# Shaping an antibody Fv against an Aurunvirus virion structural protein

The target is a virion structural protein from Aurunvirus, possibly a single domain of it. Its site spans strands and adjoining loops rich in serine, threonine and aspartate.

Target sequence: MANTFRAFTKSSVGTSVATAYQVELGGASTKTAIVIGIALSNIHSSPINVDVQIDRPAVGTTAAPSDDVYLAKNIPIPSGSTLEIMAGQKLILEYNASATAGDKIVVTSDTASSLDVIVNALEITS

Starting Fv: VH: QVQLVQSGAEVKKPGSSVKVSCKASGYTFTYYSINWVRQAPGQGLEWMGEIIPRFGLTYYNEKFKAKATITADKSTSTAYMELSSLRSEDTAVYYCARASAELGDGFDYWGQGTTVTVSS VL: DIQMTQSPSSLSASVGDRVTITCRASQDIRRYLNWYQQKPGKAPKLLIYYASSLQSGVPSRFSGSGSGTDFTFTISSLQPEDIATYFCQQSLTNSATFGGGTKVEIK

Backbone model:
């Protein structure tokens, strides 16, 4: 079992969905991530509204991609401000061997090139 | 498969209006903005406007702000562009295209185009 | 709005020639510059995004470079199927402005 604390960044997120973090397979072992922080920084000169979602891979037959699982939906962030959304909670994300894909944190802003994202996670391979 | 399928060609008289549809399939409609691009005969590409279905926001090229109305219906995954008070210079091919954040906000999929012909 | 100036407006070259097209932005757009190919009667096709990244399925003879205001698109060895009009586009802002296009023909 290996435990690695890492920060993942995504810059200049705009009006199409961007992946801020995705769990990858850890060598020959299934990887789990414990997300302990998601910081959202408005780098634009105006207030922005932001979505943060969990996108889990489909397995087997057609499960439509779910955009209904929100960590934050349409949250306002003032210009030049940073918002932390985990509030002391832990979010568990996993690699799904059947889908050969890991869970994602995806982010979107209502404004082009307006959002920087930092995801802090403990990654566990067993 | 990602597809953007547009409504068919239109022949219109001056002064009338036309509404072009762009039906998206094969992806989550609210993950991507839809952009409208005009190409007059023998001319280059002109960006007309963008709709962001997730937030219900629309941005227009100032040149087309009084001409075009861009909307979307999330329940049918369809974007629309209505052109009003048509004139002969509105004769063009009109494309819809989606923008992808993973591709530098490049337009990775385009509709087949809708030819609008304005003639008396 | 950001103005995009593309040159030349047309060119003719032989099969195997190196072709270079330039695009200049009226202000700093960092690397938010994309290149498209449009064949007659067809919708444009994204070739290069974020100044230099090659879209999946695009032949390696196509390349892009530049940042800030000055950008270059290159076909290292022109092929007959490369007859098309090429457009640059800035994607930094919500107003996705295109260059005027470059028509490429084979001699």

Every structure and binding outcome here is predicted by computer, not measured. Numbering runs sequentially along each chain rather than following an antibody scheme. Each mutant is built on and compared with the current lead, initially the starting Fv.

## 1. Light-chain p.Arg30Gln/p.Asn94Phe

This mutant of CDR-L1 and CDR-L3 underperforms in silico. In the current lead, light-chain Arg30 hydrogen-bonds to target Ser12, and light-chain Asn94 grazes target Thr15 and Ala112. Glutamine may lack the reach, or phenylalanine may fit badly, but no reliable complex emerges to show which.

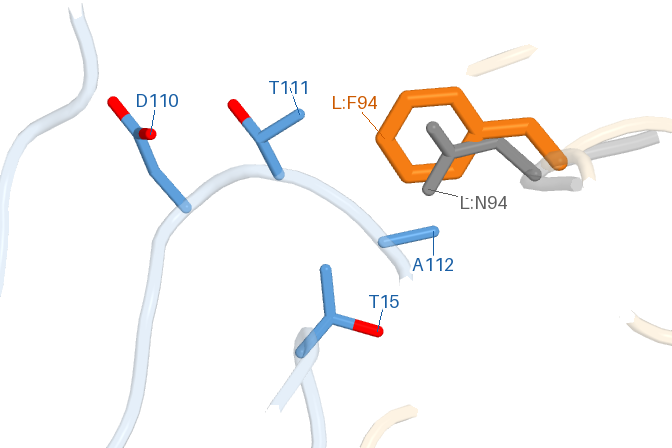
Light-chain p.Asn94Phe, with the old side chain gray, the new one orange, and target residues including Thr15 and Ala112 blue. Here and below, any dashes link polar atoms that lie close in one sampled model; the text goes by what most predictions agree on, which may be fewer bonds.

## 2. Heavy-chain p.Tyr31Ile/p.Ile52His

These CDR-H1 and CDR-H2 edits give a poorer predicted binder, of uncertain placement. Isoleucine cannot reproduce the hydrogen bond from heavy-chain Tyr31 to target Asp55, and histidine puts a polar ring where heavy-chain Ile52 rests against target Thr15. Either could be responsible.

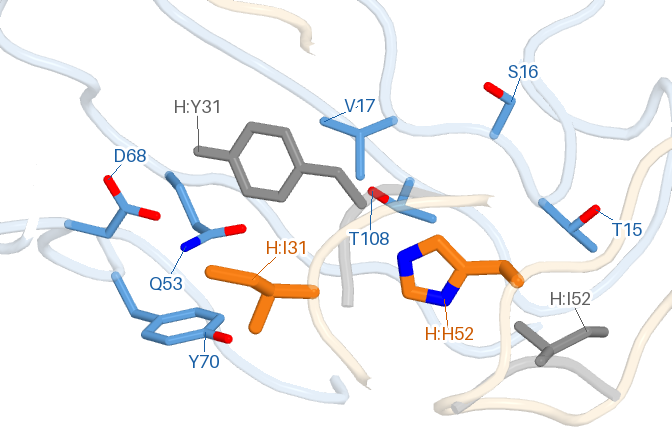
Heavy-chain p.Tyr31Ile/p.Ile52His with target Thr15, Ser16 and Val17.

## 3. Heavy-chain p.Ala99Leu/p.Ala101Gly

This CDR-H3 mutant far outperforms the start in silico and becomes the current lead. Heavy-chain Leu99 keeps the backbone hydrogen bond to target Ser16, while glycine gives up alanine's packing against target Ser16 and Ala18. Elsewhere, heavy-chain Tyr32 settles against target Ser16, and the light-chain Ser91 backbone bonds to target Ser113. A more flexible loop may seat the Fv better, although neither edit is tested alone.

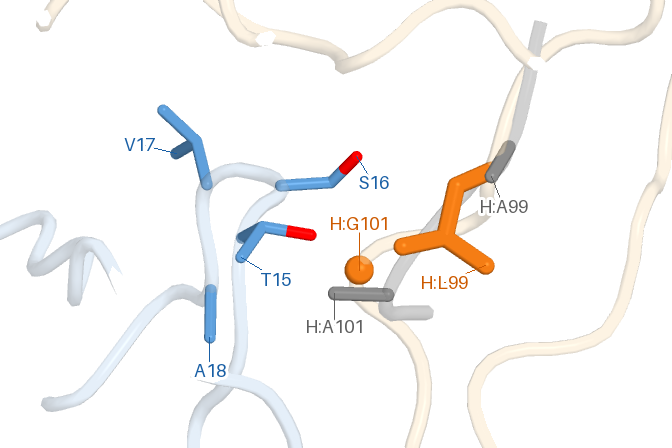
Heavy-chain p.Ala99Leu/p.Ala101Gly with target Thr15 through Ala18.

## 4. Heavy-chain p.Tyr31Arg/p.Gly101Lys, light-chain p.Tyr32Arg

Adding these positive charges yields a far poorer predicted binder with no dependable pose. The replaced tyrosines provide packing and hydrogen bonds, heavy-chain Tyr31 with target Asp55 and light-chain Tyr32 with target Ser12. Lysine may also crowd target Ser16 through Ala18.

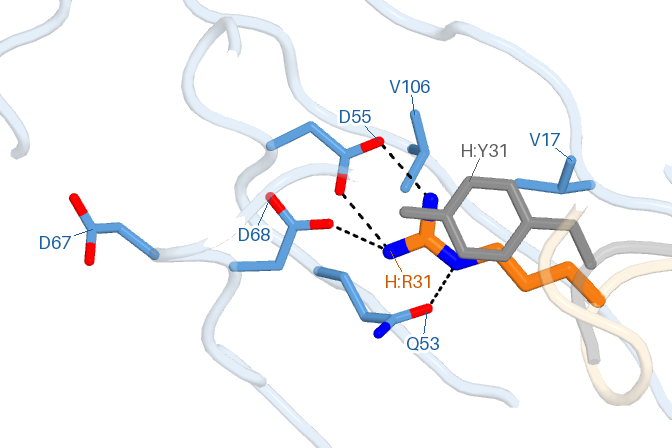
Heavy-chain p.Tyr31Arg with target Val17, Asp55 and Asp67.

## 5. Heavy-chain p.Arg54Tyr/p.Leu99Gln/p.Gly101Ile

The triple mutant underperforms severely in silico and cannot be placed with confidence. In CDR-H2, heavy-chain Arg54 forms a salt bridge with target Asp51 and a hydrogen bond with target Gln53. Tyrosine cannot supply that charge, though the CDR-H3 edits may share the blame.

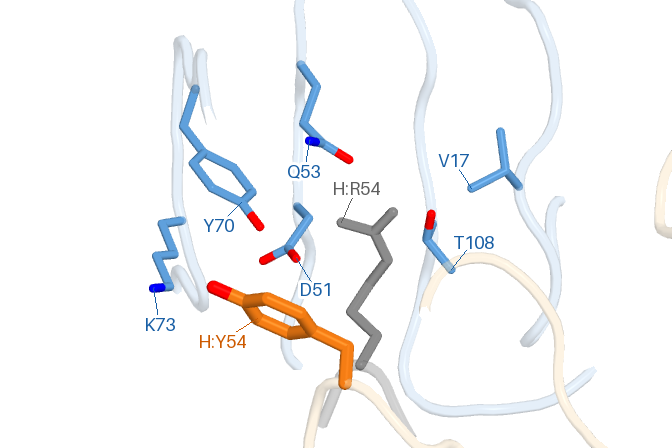
Heavy-chain p.Arg54Tyr, overlaid on the earlier design's pose, with target Asp51, Gln53 and Thr108.

## 6. Heavy-chain p.Ser33Trp, light-chain p.Thr93Trp/p.Asn94Tyr

With these aromatics, the Fv is a much poorer predicted binder. In the current lead, the heavy-chain Ser33 backbone bonds to target Ser16, and light-chain Asn94 bonds to the backbone of target Ala112. Large rings plausibly obstruct such close approaches, but the mutant's pose is unresolved.

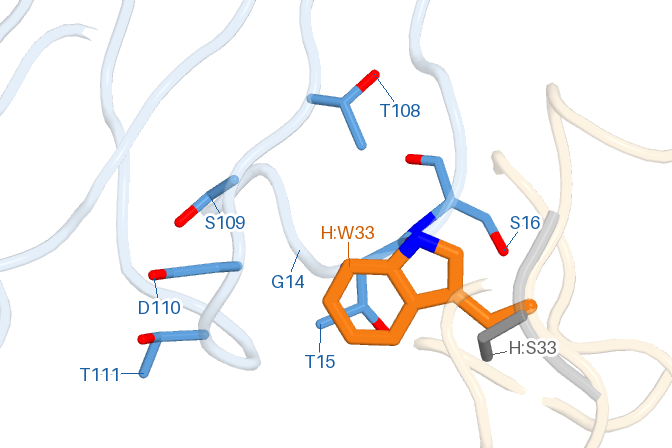
Heavy-chain p.Ser33Trp, overlaid on the earlier design's pose, with target Thr15, Ser16 and Asp110.

## 7. Heavy-chain p.Thr28Tyr/p.Leu99His

This pair underperforms in silico. Heavy-chain Tyr28 reaches from CDR-H1 to target Ala63, Ala64 and Pro65, and heavy-chain His99 adds a hydrogen bond to target Thr15. These gains do not explain the decline.

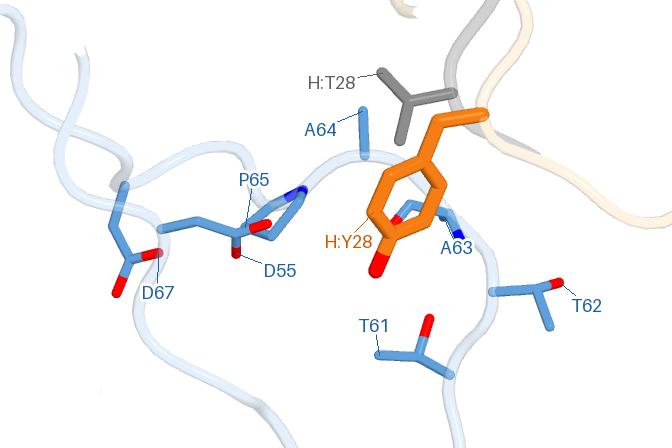
Heavy-chain p.Thr28Tyr with target Ala63, Ala64 and Pro65.

## 8. Heavy-chain p.Leu99Pro/p.Leu103Asp

A far poorer predicted binder results from these CDR-H3 edits. Target Ser16 loses its hydrogen bonds to the backbone at heavy-chain positions 99 and 33, and heavy-chain Tyr31 stops packing against target Asp55. Proline's constrained backbone is the likelier cause, since heavy-chain position 103 only skims the target either way.

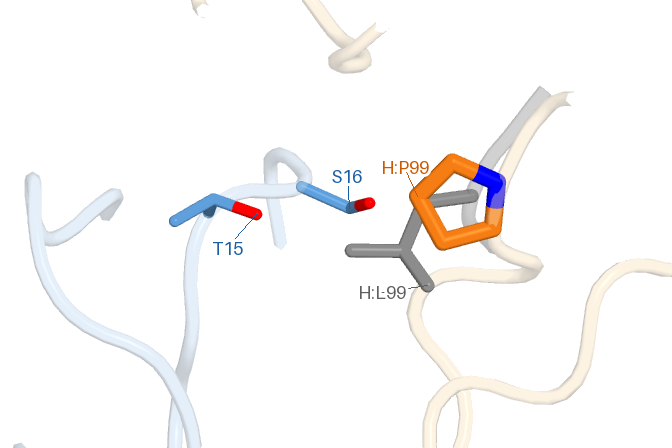
Heavy-chain p.Leu99Pro with target Thr15 and Ser16.

## 9. Heavy-chain p.Leu99Gln, light-chain p.Thr93Tyr

In silico, this mutant underperforms. Heavy-chain Gln99 gains a hydrogen bond to target Thr15, light-chain Tyr93 makes only glancing contact, and light-chain Ser91 loses its bond to target Ser113. As with histidine, a polar replacement for heavy-chain Leu99 brings no evident benefit.

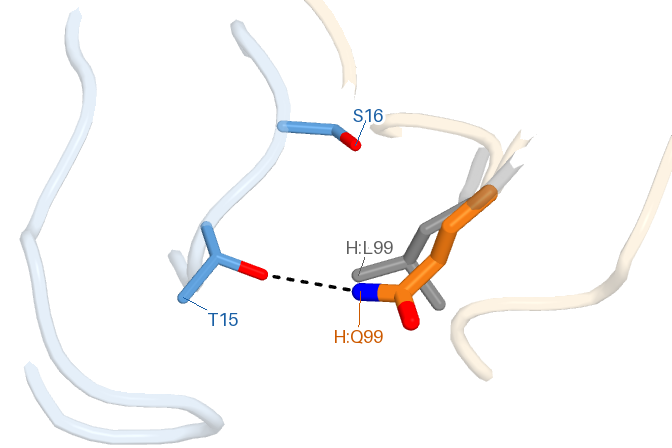
Heavy-chain p.Leu99Gln with target Thr15 and Ser16.

## 10. Heavy-chain p.Leu57Lys/p.Ser100Ala

This mutant is a far better predicted binder, and both edits pass into the current lead. In CDR-H2, heavy-chain Lys57 preserves leucine's packing against target Asp110 and adds a salt bridge to it. Heavy-chain Ala100, like serine before it, merely brushes target Ser16, while heavy-chain Ser33 gains packing against target Thr15. The charge pair is the probable explanation, though it is not isolated.

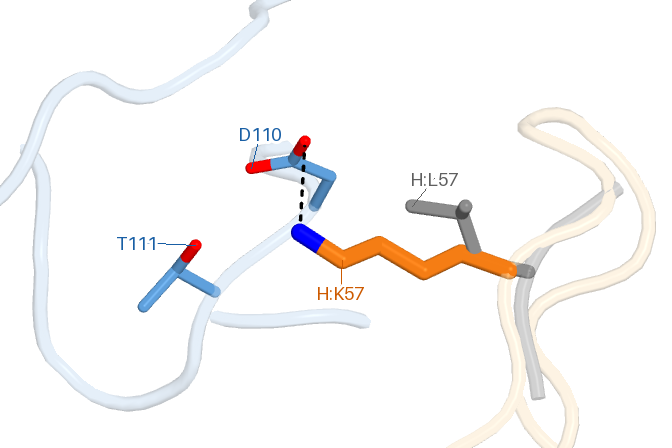
Heavy-chain p.Leu57Lys with target Asp110 and Thr111.

## 11. Heavy-chain p.Tyr31Thr, light-chain p.Arg30Phe

The combination underperforms by a wide margin in silico. Heavy-chain Thr31 retains backbone pairing with target Val17 but no longer engages target Asp55, and light-chain Phe30 forfeits the bond to target Ser12. New contacts from heavy-chain Glu102 to target Ala18 and Thr19 apparently cannot compensate.

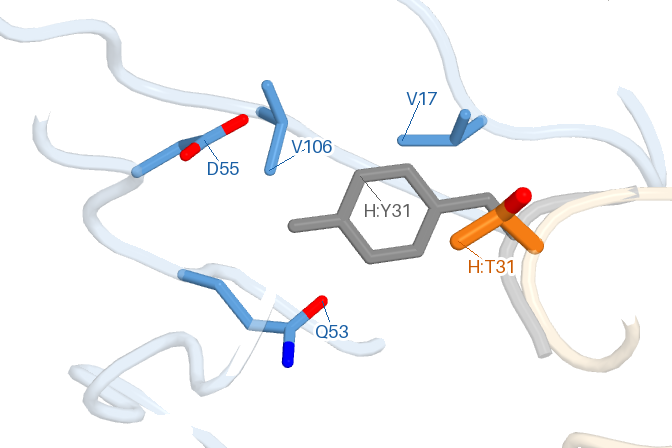
Heavy-chain p.Tyr31Thr with target Val17 and Asp55.

## 12. Heavy-chain p.Tyr32Val, light-chain p.Ser91Asn

This mutant roughly matches the current lead in silico and is not adopted. Valine loosens the packing against target Ser16, and light-chain position 91 stays at the fringe of target Ser113. The ring of heavy-chain Tyr32 therefore seems dispensable.

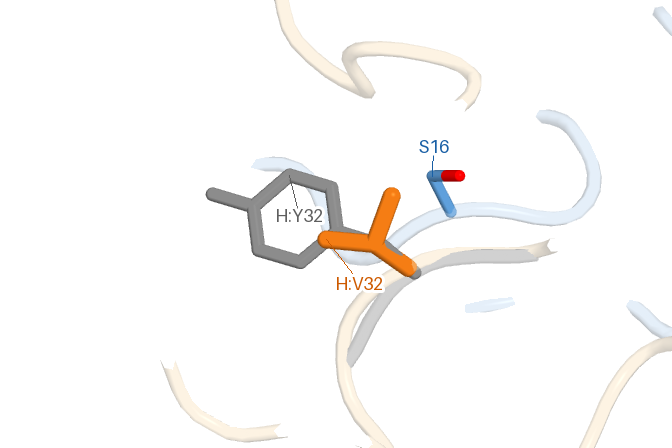
Heavy-chain p.Tyr32Val with target Ser16.

## 13. Heavy-chain p.Arg54Leu, light-chain p.Tyr32Leu

The leucines make a much poorer predicted binder, without a trustworthy pose. Neither the salt bridge to target Asp51 nor the hydrogen bond to target Ser12 is available to a hydrocarbon side chain. Together with mutant 5, this suggests that heavy-chain Arg54 matters.

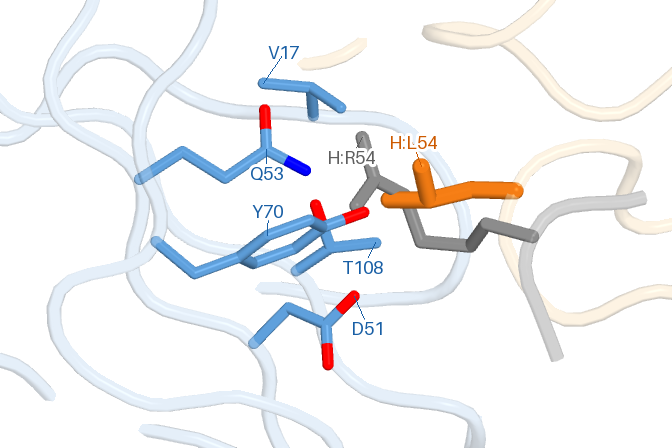
Heavy-chain p.Arg54Leu with target Asp51, Gln53 and Thr108.

## 14. Heavy-chain p.Ser33Asn, light-chain p.Tyr32Lys

Here the Fv underperforms in silico. Light-chain Lys32 hydrogen-bonds to target Ser12 but lacks the ring's packing. Heavy-chain Asn33 bonds to target Thr15 instead of Ser16, and heavy-chain Glu50 loses its own bond to that threonine. The new polar contacts, including others elsewhere, seem a poor exchange.

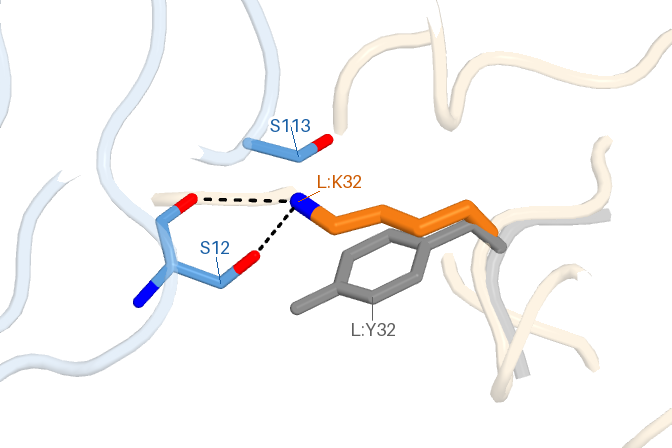
Light-chain p.Tyr32Lys with target Ser12 and Ser113.

## 15. Heavy-chain p.Tyr32Arg, light-chain p.Asn94Tyr

These edits produce a far poorer predicted binder. Heavy-chain Arg32 gains a bond to the backbone of target Val17, but light-chain Tyr94 loses asparagine's hold on target Ala112. Heavy-chain Ser33 also disengages from target Thr15 and Ser16. The losses presumably dominate.

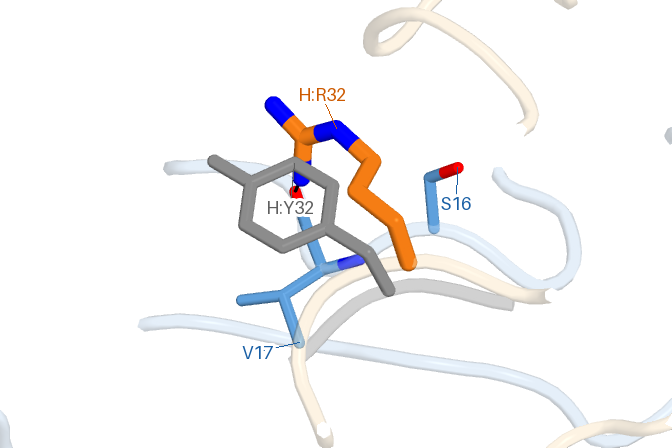
Heavy-chain p.Tyr32Arg with target Ser16 and Val17.

## 16. Heavy-chain p.Tyr59Phe, light-chain p.Asn94Phe

The double phenylalanine mutant underperforms sharply in silico. Heavy-chain Tyr59 and light-chain Asn94 hydrogen-bond to the target backbone at Asp110 and Ala112, respectively, and phenylalanine has no polar group to do likewise. This target loop appears to need polar partners.

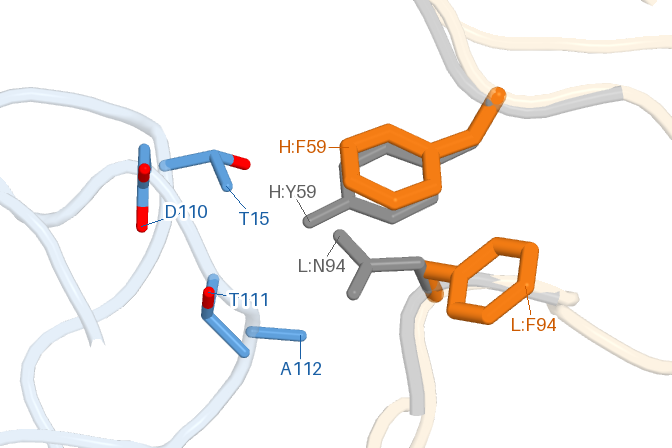
Heavy-chain p.Tyr59Phe and light-chain p.Asn94Phe with target Asp110 through Ala112.

## 17. Heavy-chain p.Glu102Asp/p.Leu103Asp, light-chain p.Tyr32Phe

This mutant outperforms the current lead in silico and replaces it. In CDR-H3, heavy-chain Asp102 keeps the salt bridge to target Lys10 and adds a backbone bond to it. It also nestles against target Ala18 and Thr19, bonding to the latter's side chain and backbone. Heavy-chain Asp103 makes no lasting contact, while light-chain Phe32 gives up a hydrogen bond but lies against target Ser12 and Ser113. The shorter acid at heavy-chain position 102 probably fits better, though the edits cannot be separated.

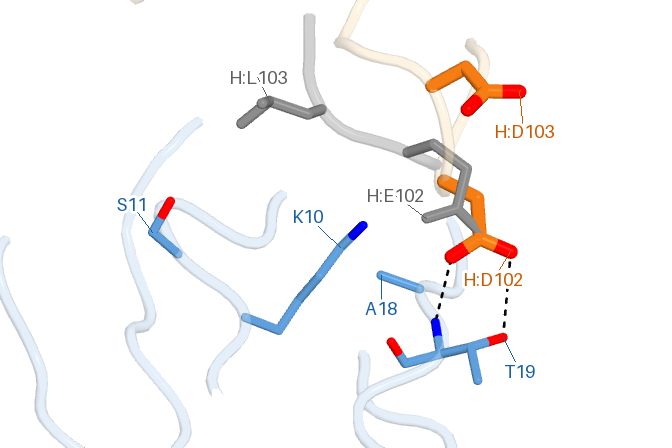
Heavy-chain p.Glu102Asp/p.Leu103Asp with target Lys10, Ala18 and Thr19.

## What the target wants from a binder

The best design overall combines the edits of mutants 3, 10 and 17. It is a far better predicted binder than the start, with a confidently modelled interface.

Final Fv: VH: QVQLVQSGAEVKKPGSSVKVSCKASGYTFTYYSINWVRQAPGQGLEWMGEIIPRFGKTYYNEKFKAKATITADKSTSTAYMELSSLRSEDTAVYYCARLAGDDGDGFDYWGQGTTVTVSS VL: DIQMTQSPSSLSASVGDRVTITCRASQDIRRFLNWYQQKPGKAPKLLIYYASSLQSGVPSRFSGSGSGTDFTFTISSLQPEDIATYFCQQSLTNSATFGGGTKVEIK

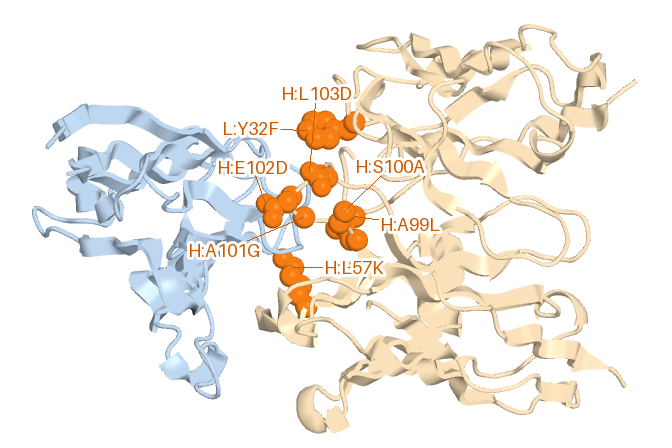
The final complex, with the target pale blue, the binder pale orange, and side chains that differ from the start as orange spheres.

Because edits always come in groups, preferences at single positions are inferences. The predictions favor complementary charges: heavy-chain Arg54, Lys57 and Asp102 opposite target Asp51, Asp110 and Lys10, respectively. They favor hydrogen-bonding side chains at heavy-chain Tyr31 and Tyr59 and at light-chain Arg30 and Asn94, plus an aromatic ring at light-chain position 32. Beside target Ser16, they prefer heavy-chain Leu99 with small residues at heavy-chain positions 33, 100 and 101. Heavy-chain Phe55, never edited, supplies broad packing across the target's strands.

The predictions disfavor proline at heavy-chain position 99, bulk at heavy-chain positions 33 and 101, and aromatics at light-chain position 94. They also discourage adding hydrogen bonds at the expense of established contacts.